# Designing a helical minibinder against a bacterial DUF7448 domain

How can a small helical protein grip a surface that mixes acidic side chains, aromatic rings and exposed backbone? Nonpolar groups gain from being covered, but polar groups give up water on binding and need new partners. That is the problem posed by this site, a patch of strands and loops on a bacterial DUF7448 domain-containing protein.

Target sequence: MSVTIIREMLGQTFCSVYDDRNTNELKLEVNYDHYFLFHHGQDCCESVVIGDIDGDLEDLTGTPITMAEVVTESGDDGNGGSHTWTFFKFATAKGSVTVRWVGESNGYYSESVSLRIVQELNF

Starting binder: NRNKARRERHKRLKEYTKEIQAAYNKLNPESQELVKKTHKLVTRVHNKTGDEKVVKRFAEVLKELAKDERKVGLLREFHEYLEERDKELNQ

Predicted complex (target, then binder):
């Protein structure tokens, strides 16, 4: 995941923001054909899920994003297990939201969160 | 299930955008310019209402125009409809 690409959220106004705990995706829609997707591309045996959302995702809609940051914290349990916590911090004039992801593996698989920016139409 | 409905809606919208792109690529430059303007109105109306039928209709109109360039009137009519609807939504 590139820190540079999360910066693309600054100044962007989203019409819809929601999480899906069944697919472990966070989607921020600019319009019907343009959206930002936070997700994990599964490699094998790791677990990367949304663990916690602090704040109201609706506060990220209708007005421009003023803060979009990522902080990671990693460690291991001493038995070959590994974990990574990824905190995304977003804000608008309406409020702020922190989304925490929990990644766990045997140390050999990615525990990271990816951001994908999708634009379907190329006019 | 709300999230399942959202995923199915997303899948449908993605199919409509594929159809829109394919049709757009076949159009003459003058029609393409009108499509770009109409797309902006589709975006505004959809963002205000959540009504995916507007996007579906956009795809349908473009597909007809791609088959027969003489049908540009359908696109103009749809554009005018969107202008009126957008105006009503701002009241």
């Amino acid at each position: 995941m590139s820190v540079t690409i999360i910066r693309e959220m600054l100044g962007q106004t989203f019409c819809s923001v929601y999480d899906d705990r069944n697919t472990n995706e966070l989607k921020l829609e600019v319009n019907y054909d343009h959206y930002f997707l936070f997700h994990h591309g599964q490699d094998c045996c790791e677990s990367v899920v949304i663990g916690d959302i602090d704040g109201d995702l609706e506060d990220l809609t209708g007005t421009p994003i003023t803060m979009a940051e990522v902080v990671t914290e990693s460690g291991d349990d001493g038995n070959g297990g590994s974990h990574t916590w990824t905190f995304f911090k977003f804000a608008t004039a309406k409020g702020s939201v922190t989304v925490r992801w929990v990644g766990e593996s045997n140390g050999y698989y990615s525990e990271s969160v990816s951001l994908r920016i999708v634009q379907e139409l190329n006019f | 299930n709300r999230n399942k409905a959202r995923r199915e809606r997303h899948k449908r919208l993605k199919e409509y955008t594929k159809e829109i792109q394919a049709a757009y690529n076949k159009l003459n430059p003058e029609s393409q310019e009108l499509v770009k303007k109409t797309h902006k109105l589709v975006t505004r109306v959809h963002n205000k209402t959540g009504d995916e039928k507007v996007v579906k209709r956009f795809a349908e109109v473009l597909k007809e125009l791609a088959k027969d360039e003489r049908k540009v009137g359908l696109l103009r009519e749809f554009h005018e409809y969107l202008e009126e609807r957008d105006k009503e939504l701002n009241q």

All structures and binding effects here are computed rather than measured, and they may be mistaken.

At the start, binder helix 1 runs from target Y18 and D20 to the target's C-terminal tail, L121 to F123. Helix 2 lies against target N31, Y32 and F123, and helix 3 also reaches target Y32. Each design mutates the incumbent, the best binder so far, and is compared with it. Residues belong to the binder unless marked as the target's.

## Design 1

Is the R2K variant a stronger binder? No, it is predicted to bind about as well. At this position near the beginning of helix 1, neither arginine nor lysine holds a steady contact with the target, and the charge stays the same. The starting binder remains the incumbent.

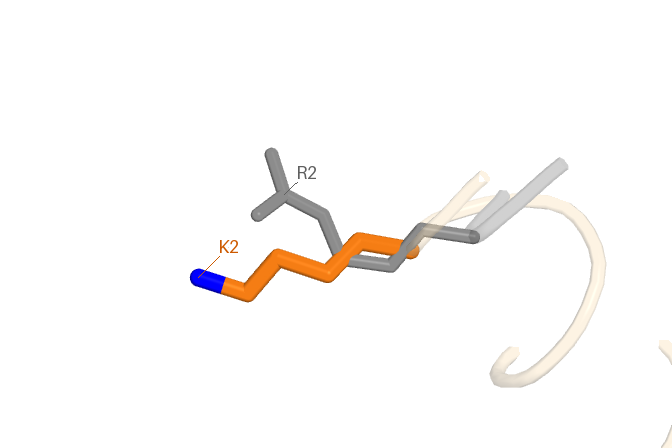
R2K, with no target residue near enough to draw; close-ups show the old side chain in gray, the new one in orange and target residues in blue. In every panel, a dashed line is a polar contact in that particular model; the text goes by what most predictions agree on, which may be fewer bonds.

## Design 2

Does T17Y compromise recognition of the target? Yes, predicted recognition suffers badly. T17 in helix 1 nestles against target Y32, E120 and L121. Tyrosine keeps these neighbors, reaches target D33 and hydrogen-bonds to the backbone of target Y32, while N3 and K14 lose contacts. The ring may be too bulky here despite its added contacts, and T17 stays.

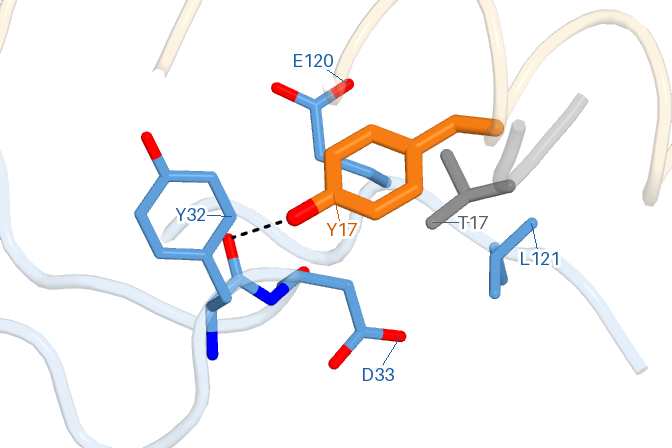
T17Y with target Y32, D33, E120 and L121.

## Design 3

Does R7Y/H39V/N47D weaken binding? Yes, sharply in the prediction, which yields no reliable bound structure. In the incumbent, R7 forms a salt bridge with target D20, H39 hydrogen-bonds to target Y32, and N47 bonds to the backbone of target V30. Any of these could be disrupted, so no single mutation can be blamed. None is kept.

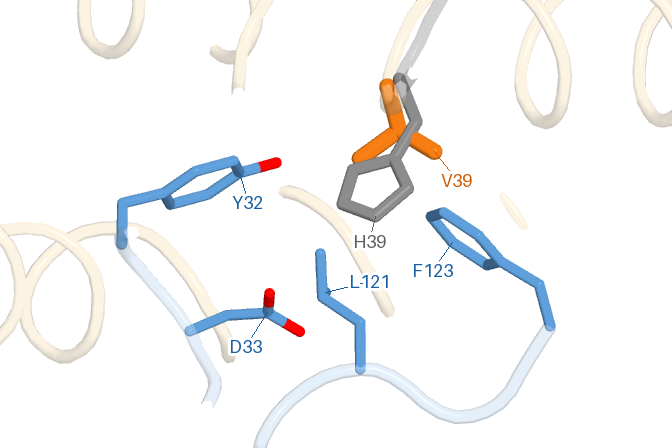
H39V, laid onto the incumbent's pose, with target Y32, D33, L121 and F123.

## Design 4

Is the R7Q variant a stronger binder? No, its computed binding is about the same. Glutamine gives up the salt bridge to target D20 but rests against target Y18 and D20 and hydrogen-bonds to the backbone of target D19. Nearby, R6 gains a salt bridge to target E58. The charge at position 7 appears replaceable, and the incumbent stands.

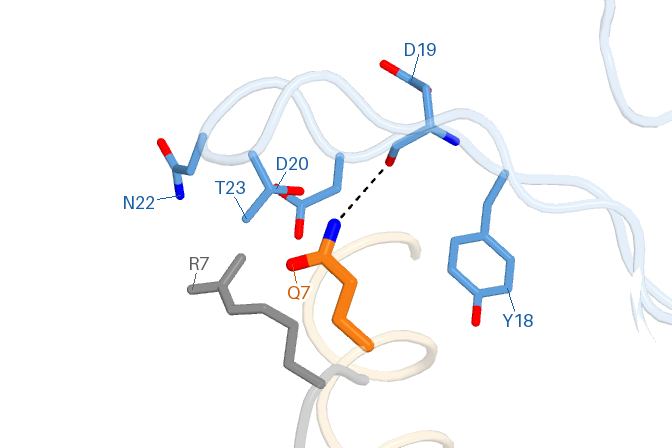
R7Q with target Y18, D19, D20 and T23.

## Design 5

Does R6K/Q21E/V55I compromise recognition of the target? Yes, modelled recognition is poorer. K6 keeps contact with target Y18 and adds a backbone bond to target V17 and a salt bridge to target E58. I55, like valine, touches target Y32. E21, however, loses glutamine's hydrogen bond to the backbone of target N122 and brings a negative charge near target E120. That is a plausible cause, though not an isolated one, and all three are dropped.

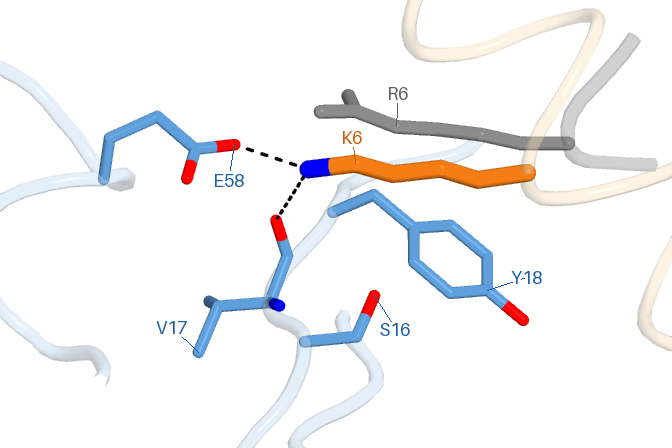
R6K, with the old binder laid onto the new pose, beside target V17, Y18 and E58.

## Design 6

Does Y24L weaken binding? Yes, it is predicted to. Y24 in helix 1 lies against target F123, which leucine only grazes. T17 and I20 also lose their hold on target L121, suggesting that the larger ring helps seat the target's tail. Y24 stays.

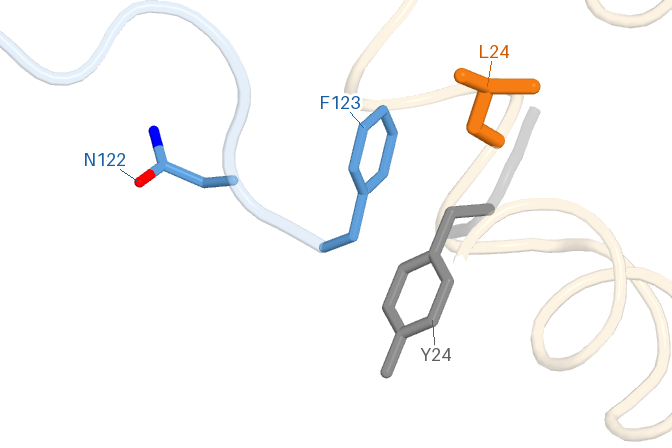
Y24L with target N122 and F123.

## Design 7

Is the F58P variant a stronger binder? No, it is expected to be far weaker, and no dependable complex emerges. F58 hardly reaches target Y32, so direct contact explains little. Proline within helix 3 removes a backbone hydrogen-bond donor along with a large nonpolar side chain, probably damaging the binder's fold. It is discarded.

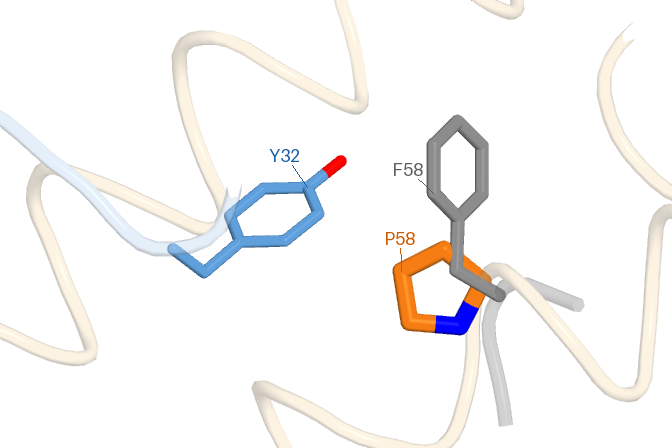
F58P, laid onto the incumbent's pose, with target Y32.

## Design 8

Does R7H/K36F/T43S compromise recognition of the target? No, predicted recognition improves. H7 trades the salt bridge to target D20 for a hydrogen bond. In helix 2, F36 replaces lysine against target F123, offering a ring to a ring, and S43 touches target Y32 as well as N31. R6 and R9 gain salt bridges to target E58 and E29, respectively. The credit cannot be divided, and all three mutations enter the new incumbent.

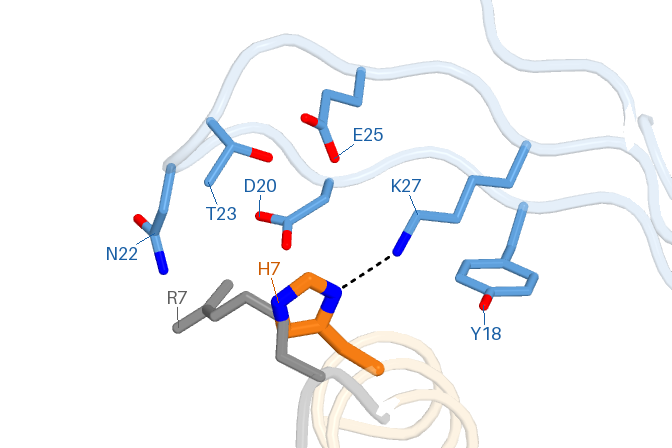
R7H with target Y18, D20, T23 and K27.

## Design 9

Does H10R/N47P weaken binding? No, it strengthens predicted binding. H10 in helix 1 touches target K27 and Y35. Arginine keeps the contact with target Y35, forms a salt bridge with target E29 and hydrogen-bonds to the backbone of target N31 and Y32. Its long, flat-tipped side chain can serve several acceptors at once. P47 loses the bond to target V30 but still rests on target C15 and N31. Arginine looks the likelier contributor, though the two are not separated, and both are carried forward.

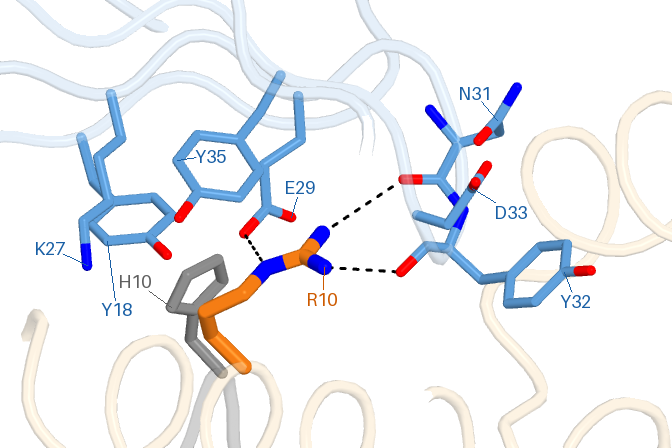
H10R with target K27, E29, N31, Y32 and Y35.

## Design 10

Is the R6Y/R9N/L13Y variant a stronger binder? No, it is modelled as much weaker. Y6 still touches target Y18 and bonds to target E29, but loses arginine's links to target E58 and the V17 backbone. N9 has no steady contact, and Y13 meets target Y32 as leucine does. Removing two positive charges from helix 1 may be costly against this acidic surface. The incumbent is unchanged.

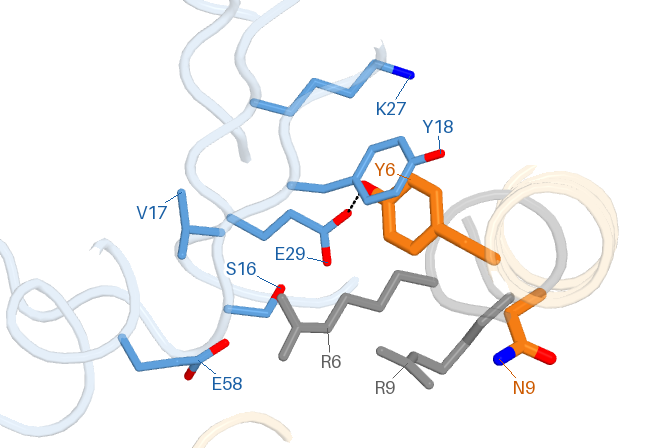
R6Y and R9N with target V17, Y18, E29 and E58.

## Design 11

Does R10N/H46S compromise recognition of the target? Yes, recognition is predicted to decline. The short, neutral N10 replaces arginine's whole network with a hydrogen bond to target Y18. In helix 2, H46 lies on target Y32 and bonds to its backbone, whereas serine scarcely reaches it. Either loss could matter, and neither mutation is kept.

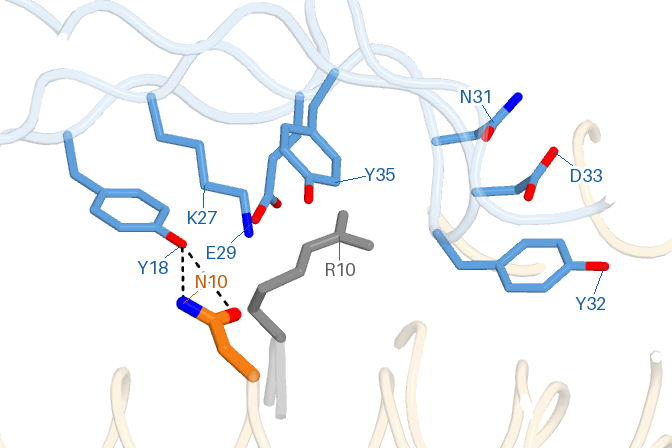
R10N with target Y18, E29, N31, Y32 and Y35.

## Design 12

Does R6V/R10K weaken binding? Yes, computed binding falls steeply. V6 loses the contacts with target V17, Y18 and E58. K10 stays positive but pairs with target E25, leaving target E29 and the loop backbone behind. Charge alone may not reproduce arginine's bonding geometry, although R6V clouds the comparison. Both arginines stay.

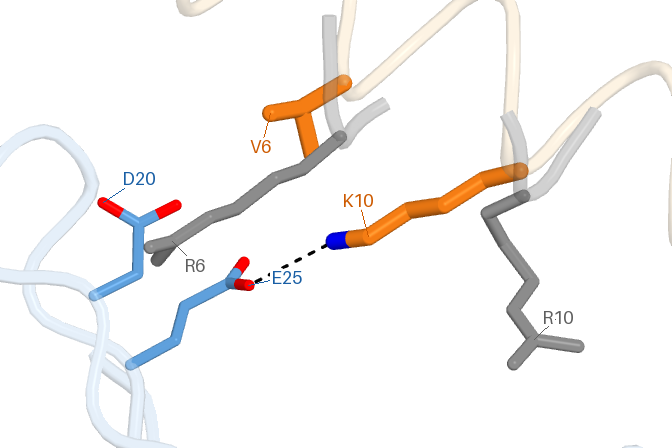
R10K and R6V, with the old binder laid onto the new pose, beside target D20 and E25.

## Design 13

Is the R10E/Y24F variant a stronger binder? No, it is predicted to be far weaker. F24 preserves the contact with target F123. E10 finds target Y18 and K27, but loses the backbone bonds and sits close to the like charge of target E29, while R6 loses its polar links. Charge reversal is the likelier cause, and the pair is dropped.

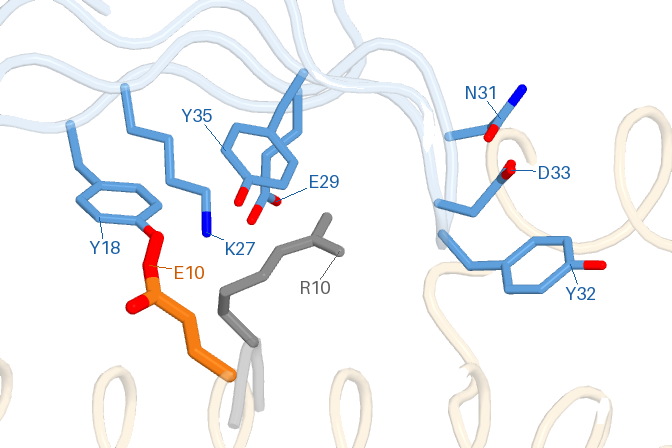
R10E with target Y18, K27, E29 and Y35.

## Design 14

Does S43T compromise recognition of the target? Yes, severely in the model, which finds no convincing bound arrangement. S43 sits against target N31, and threonine adds just a methyl group. Since the starting binder accommodates threonine here, the contacts do not explain so large a loss. S43 stays.

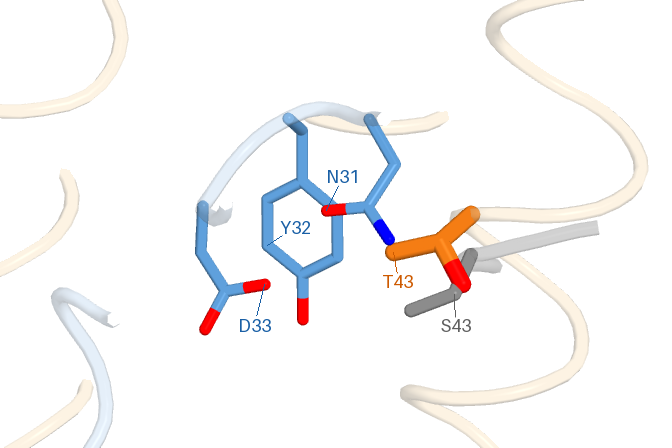
S43T, laid onto the incumbent's pose, with target N31, Y32 and D33.

## Design 15

Does H39F weaken binding? Yes, the predicted loss is large. H39 in helix 2 touches target Y32 and F123 and hydrogen-bonds to the former. Phenylalanine keeps both neighbors and adds target L121, but cannot make that bond, and R10 loses its bond to target N31. The position seems to need a polar ring, so H39 is retained.

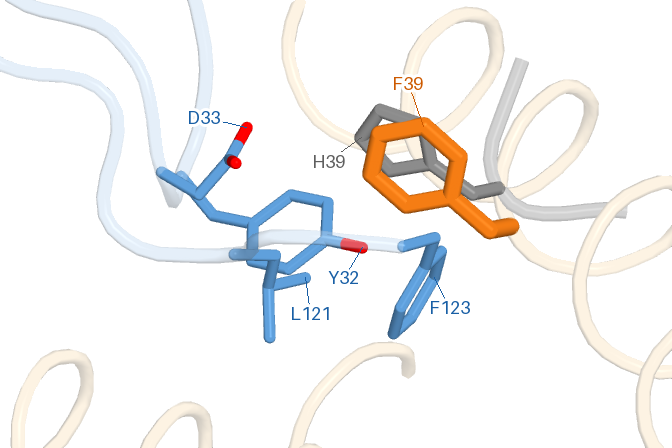
H39F with target Y32, L121 and F123.

## Design 16

Is the H46Y variant a stronger binder? Yes, it is predicted to be stronger. Tyrosine gives up histidine's bond to the backbone of target Y32 but lies across both target N31 and Y32. R10 gains a second salt bridge, to target E120, while H7 loosens its contacts. Broader coverage of the loop probably outweighs the lost bond, and H46Y joins the incumbent.

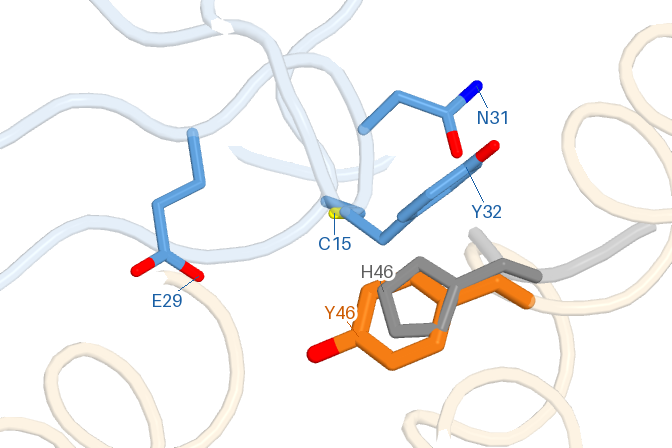
H46Y with target E29, N31 and Y32.

## Design 17

Does R10I/K14L/Y46F compromise recognition of the target? Yes, predicted recognition drops greatly, with no trustworthy complex to inspect. Isoleucine cannot supply R10's salt bridges or backbone bonds, leucine removes a charge near target E120, and phenylalanine lacks Y46's hydroxyl. Other designs point toward R10 as the main loss, without proving it. All three are discarded.

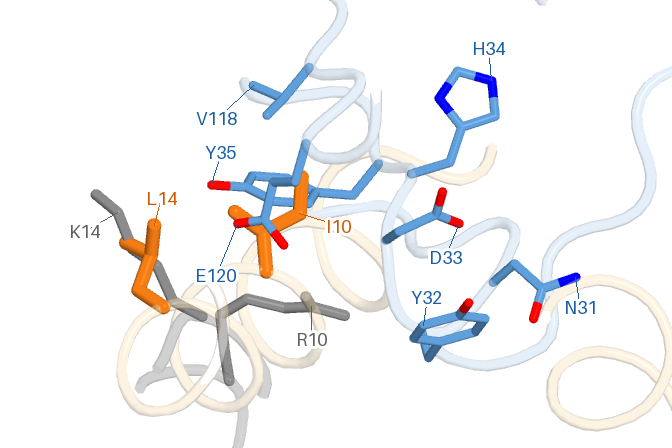
R10I and K14L, laid onto the incumbent's pose, with target N31, Y32, Y35 and E120.

## Design 18

Does H7R/T17V/S43T weaken binding? No, modelled binding looks unaffected. R7 restores the salt bridge to target D20. V17, similar in size to threonine, keeps the same neighbors but loses a hydrogen bond to target E120. T43 preserves the main-chain bond to target N31. Given design 14, the cost of threonine at 43 seems to depend on the surrounding sequence. The incumbent stands.

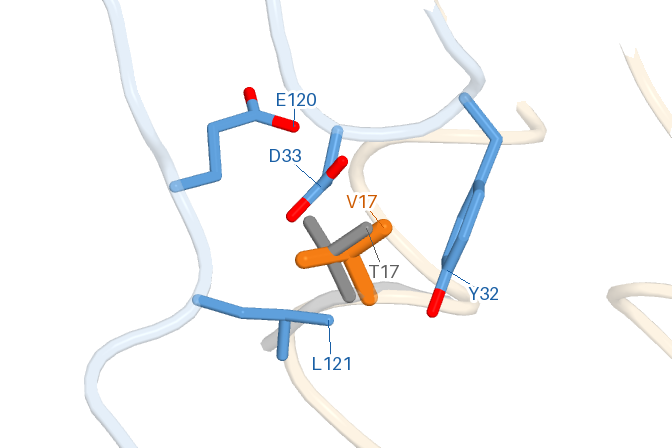
T17V with target Y32, D33, E120 and L121.

## Design 19

Is the K14Q variant a stronger binder? No, it is expected to bind about as well. K14 in helix 1 only brushes target E120, and glutamine settles against it somewhat more. With no salt bridge to lose, the charge appears dispensable. The mutation is not carried forward.

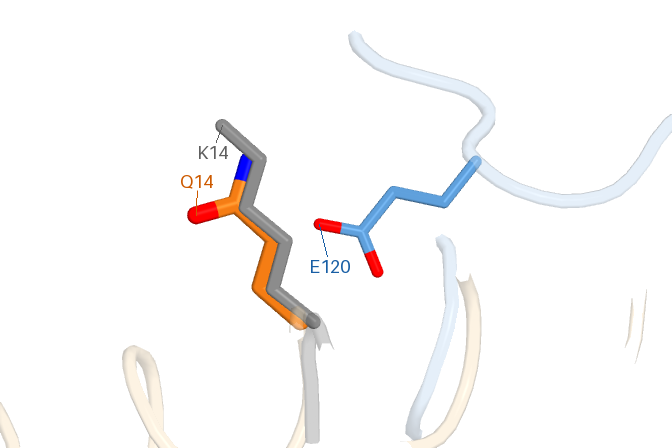
K14Q with target E120.

## The resulting binder

The best binder is design 16, which carries R7H/H10R/K36F/T43S/H46Y/N47P. It is predicted to bind far better than the starting sequence, with a confidently modelled interface.

Final sequence: NRNKARHERRKRLKEYTKEIQAAYNKLNPESQELVFKTHKLVSRVYPKTGDEKVVKRFAEVLKELAKDERKVGLLREFHEYLEERDKELNQ

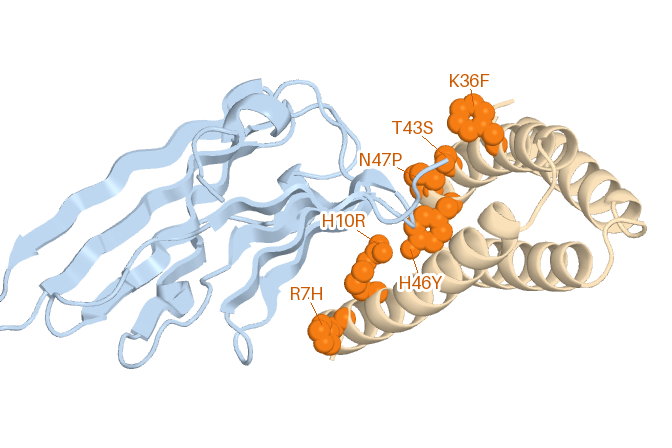
The final complex, with the target in pale blue, the binder in pale orange and side chains that differ from the start as orange spheres.

## What this target wants

The predictions favor positive side chains along helix 1, facing the target's acids. Arginine at 10 links target E29, E120 and the N31–Y32 backbone, and arginine at 6 links target E58 and the V17 backbone. Every design that replaces either arginine fares worse, though always with other mutations present.

Around target Y32, the models favor a hydrogen-bonding histidine at 39, tyrosine at 46 and a compact residue at 17, supported by L13, V42 and V55. Serine is the safer choice at 43. At the target's tail, they favor an aromatic ring at 24 against target F123, joined by I20, V35 and F36, with Q21 bonding to the backbone of target N122.

Positions 2, 7 and 14 tolerate some polar substitutions. The predictions argue against a bulky ring at 17, a nonpolar residue at 39, proline at 58 and, less certainly, negative charge at 10 or 21.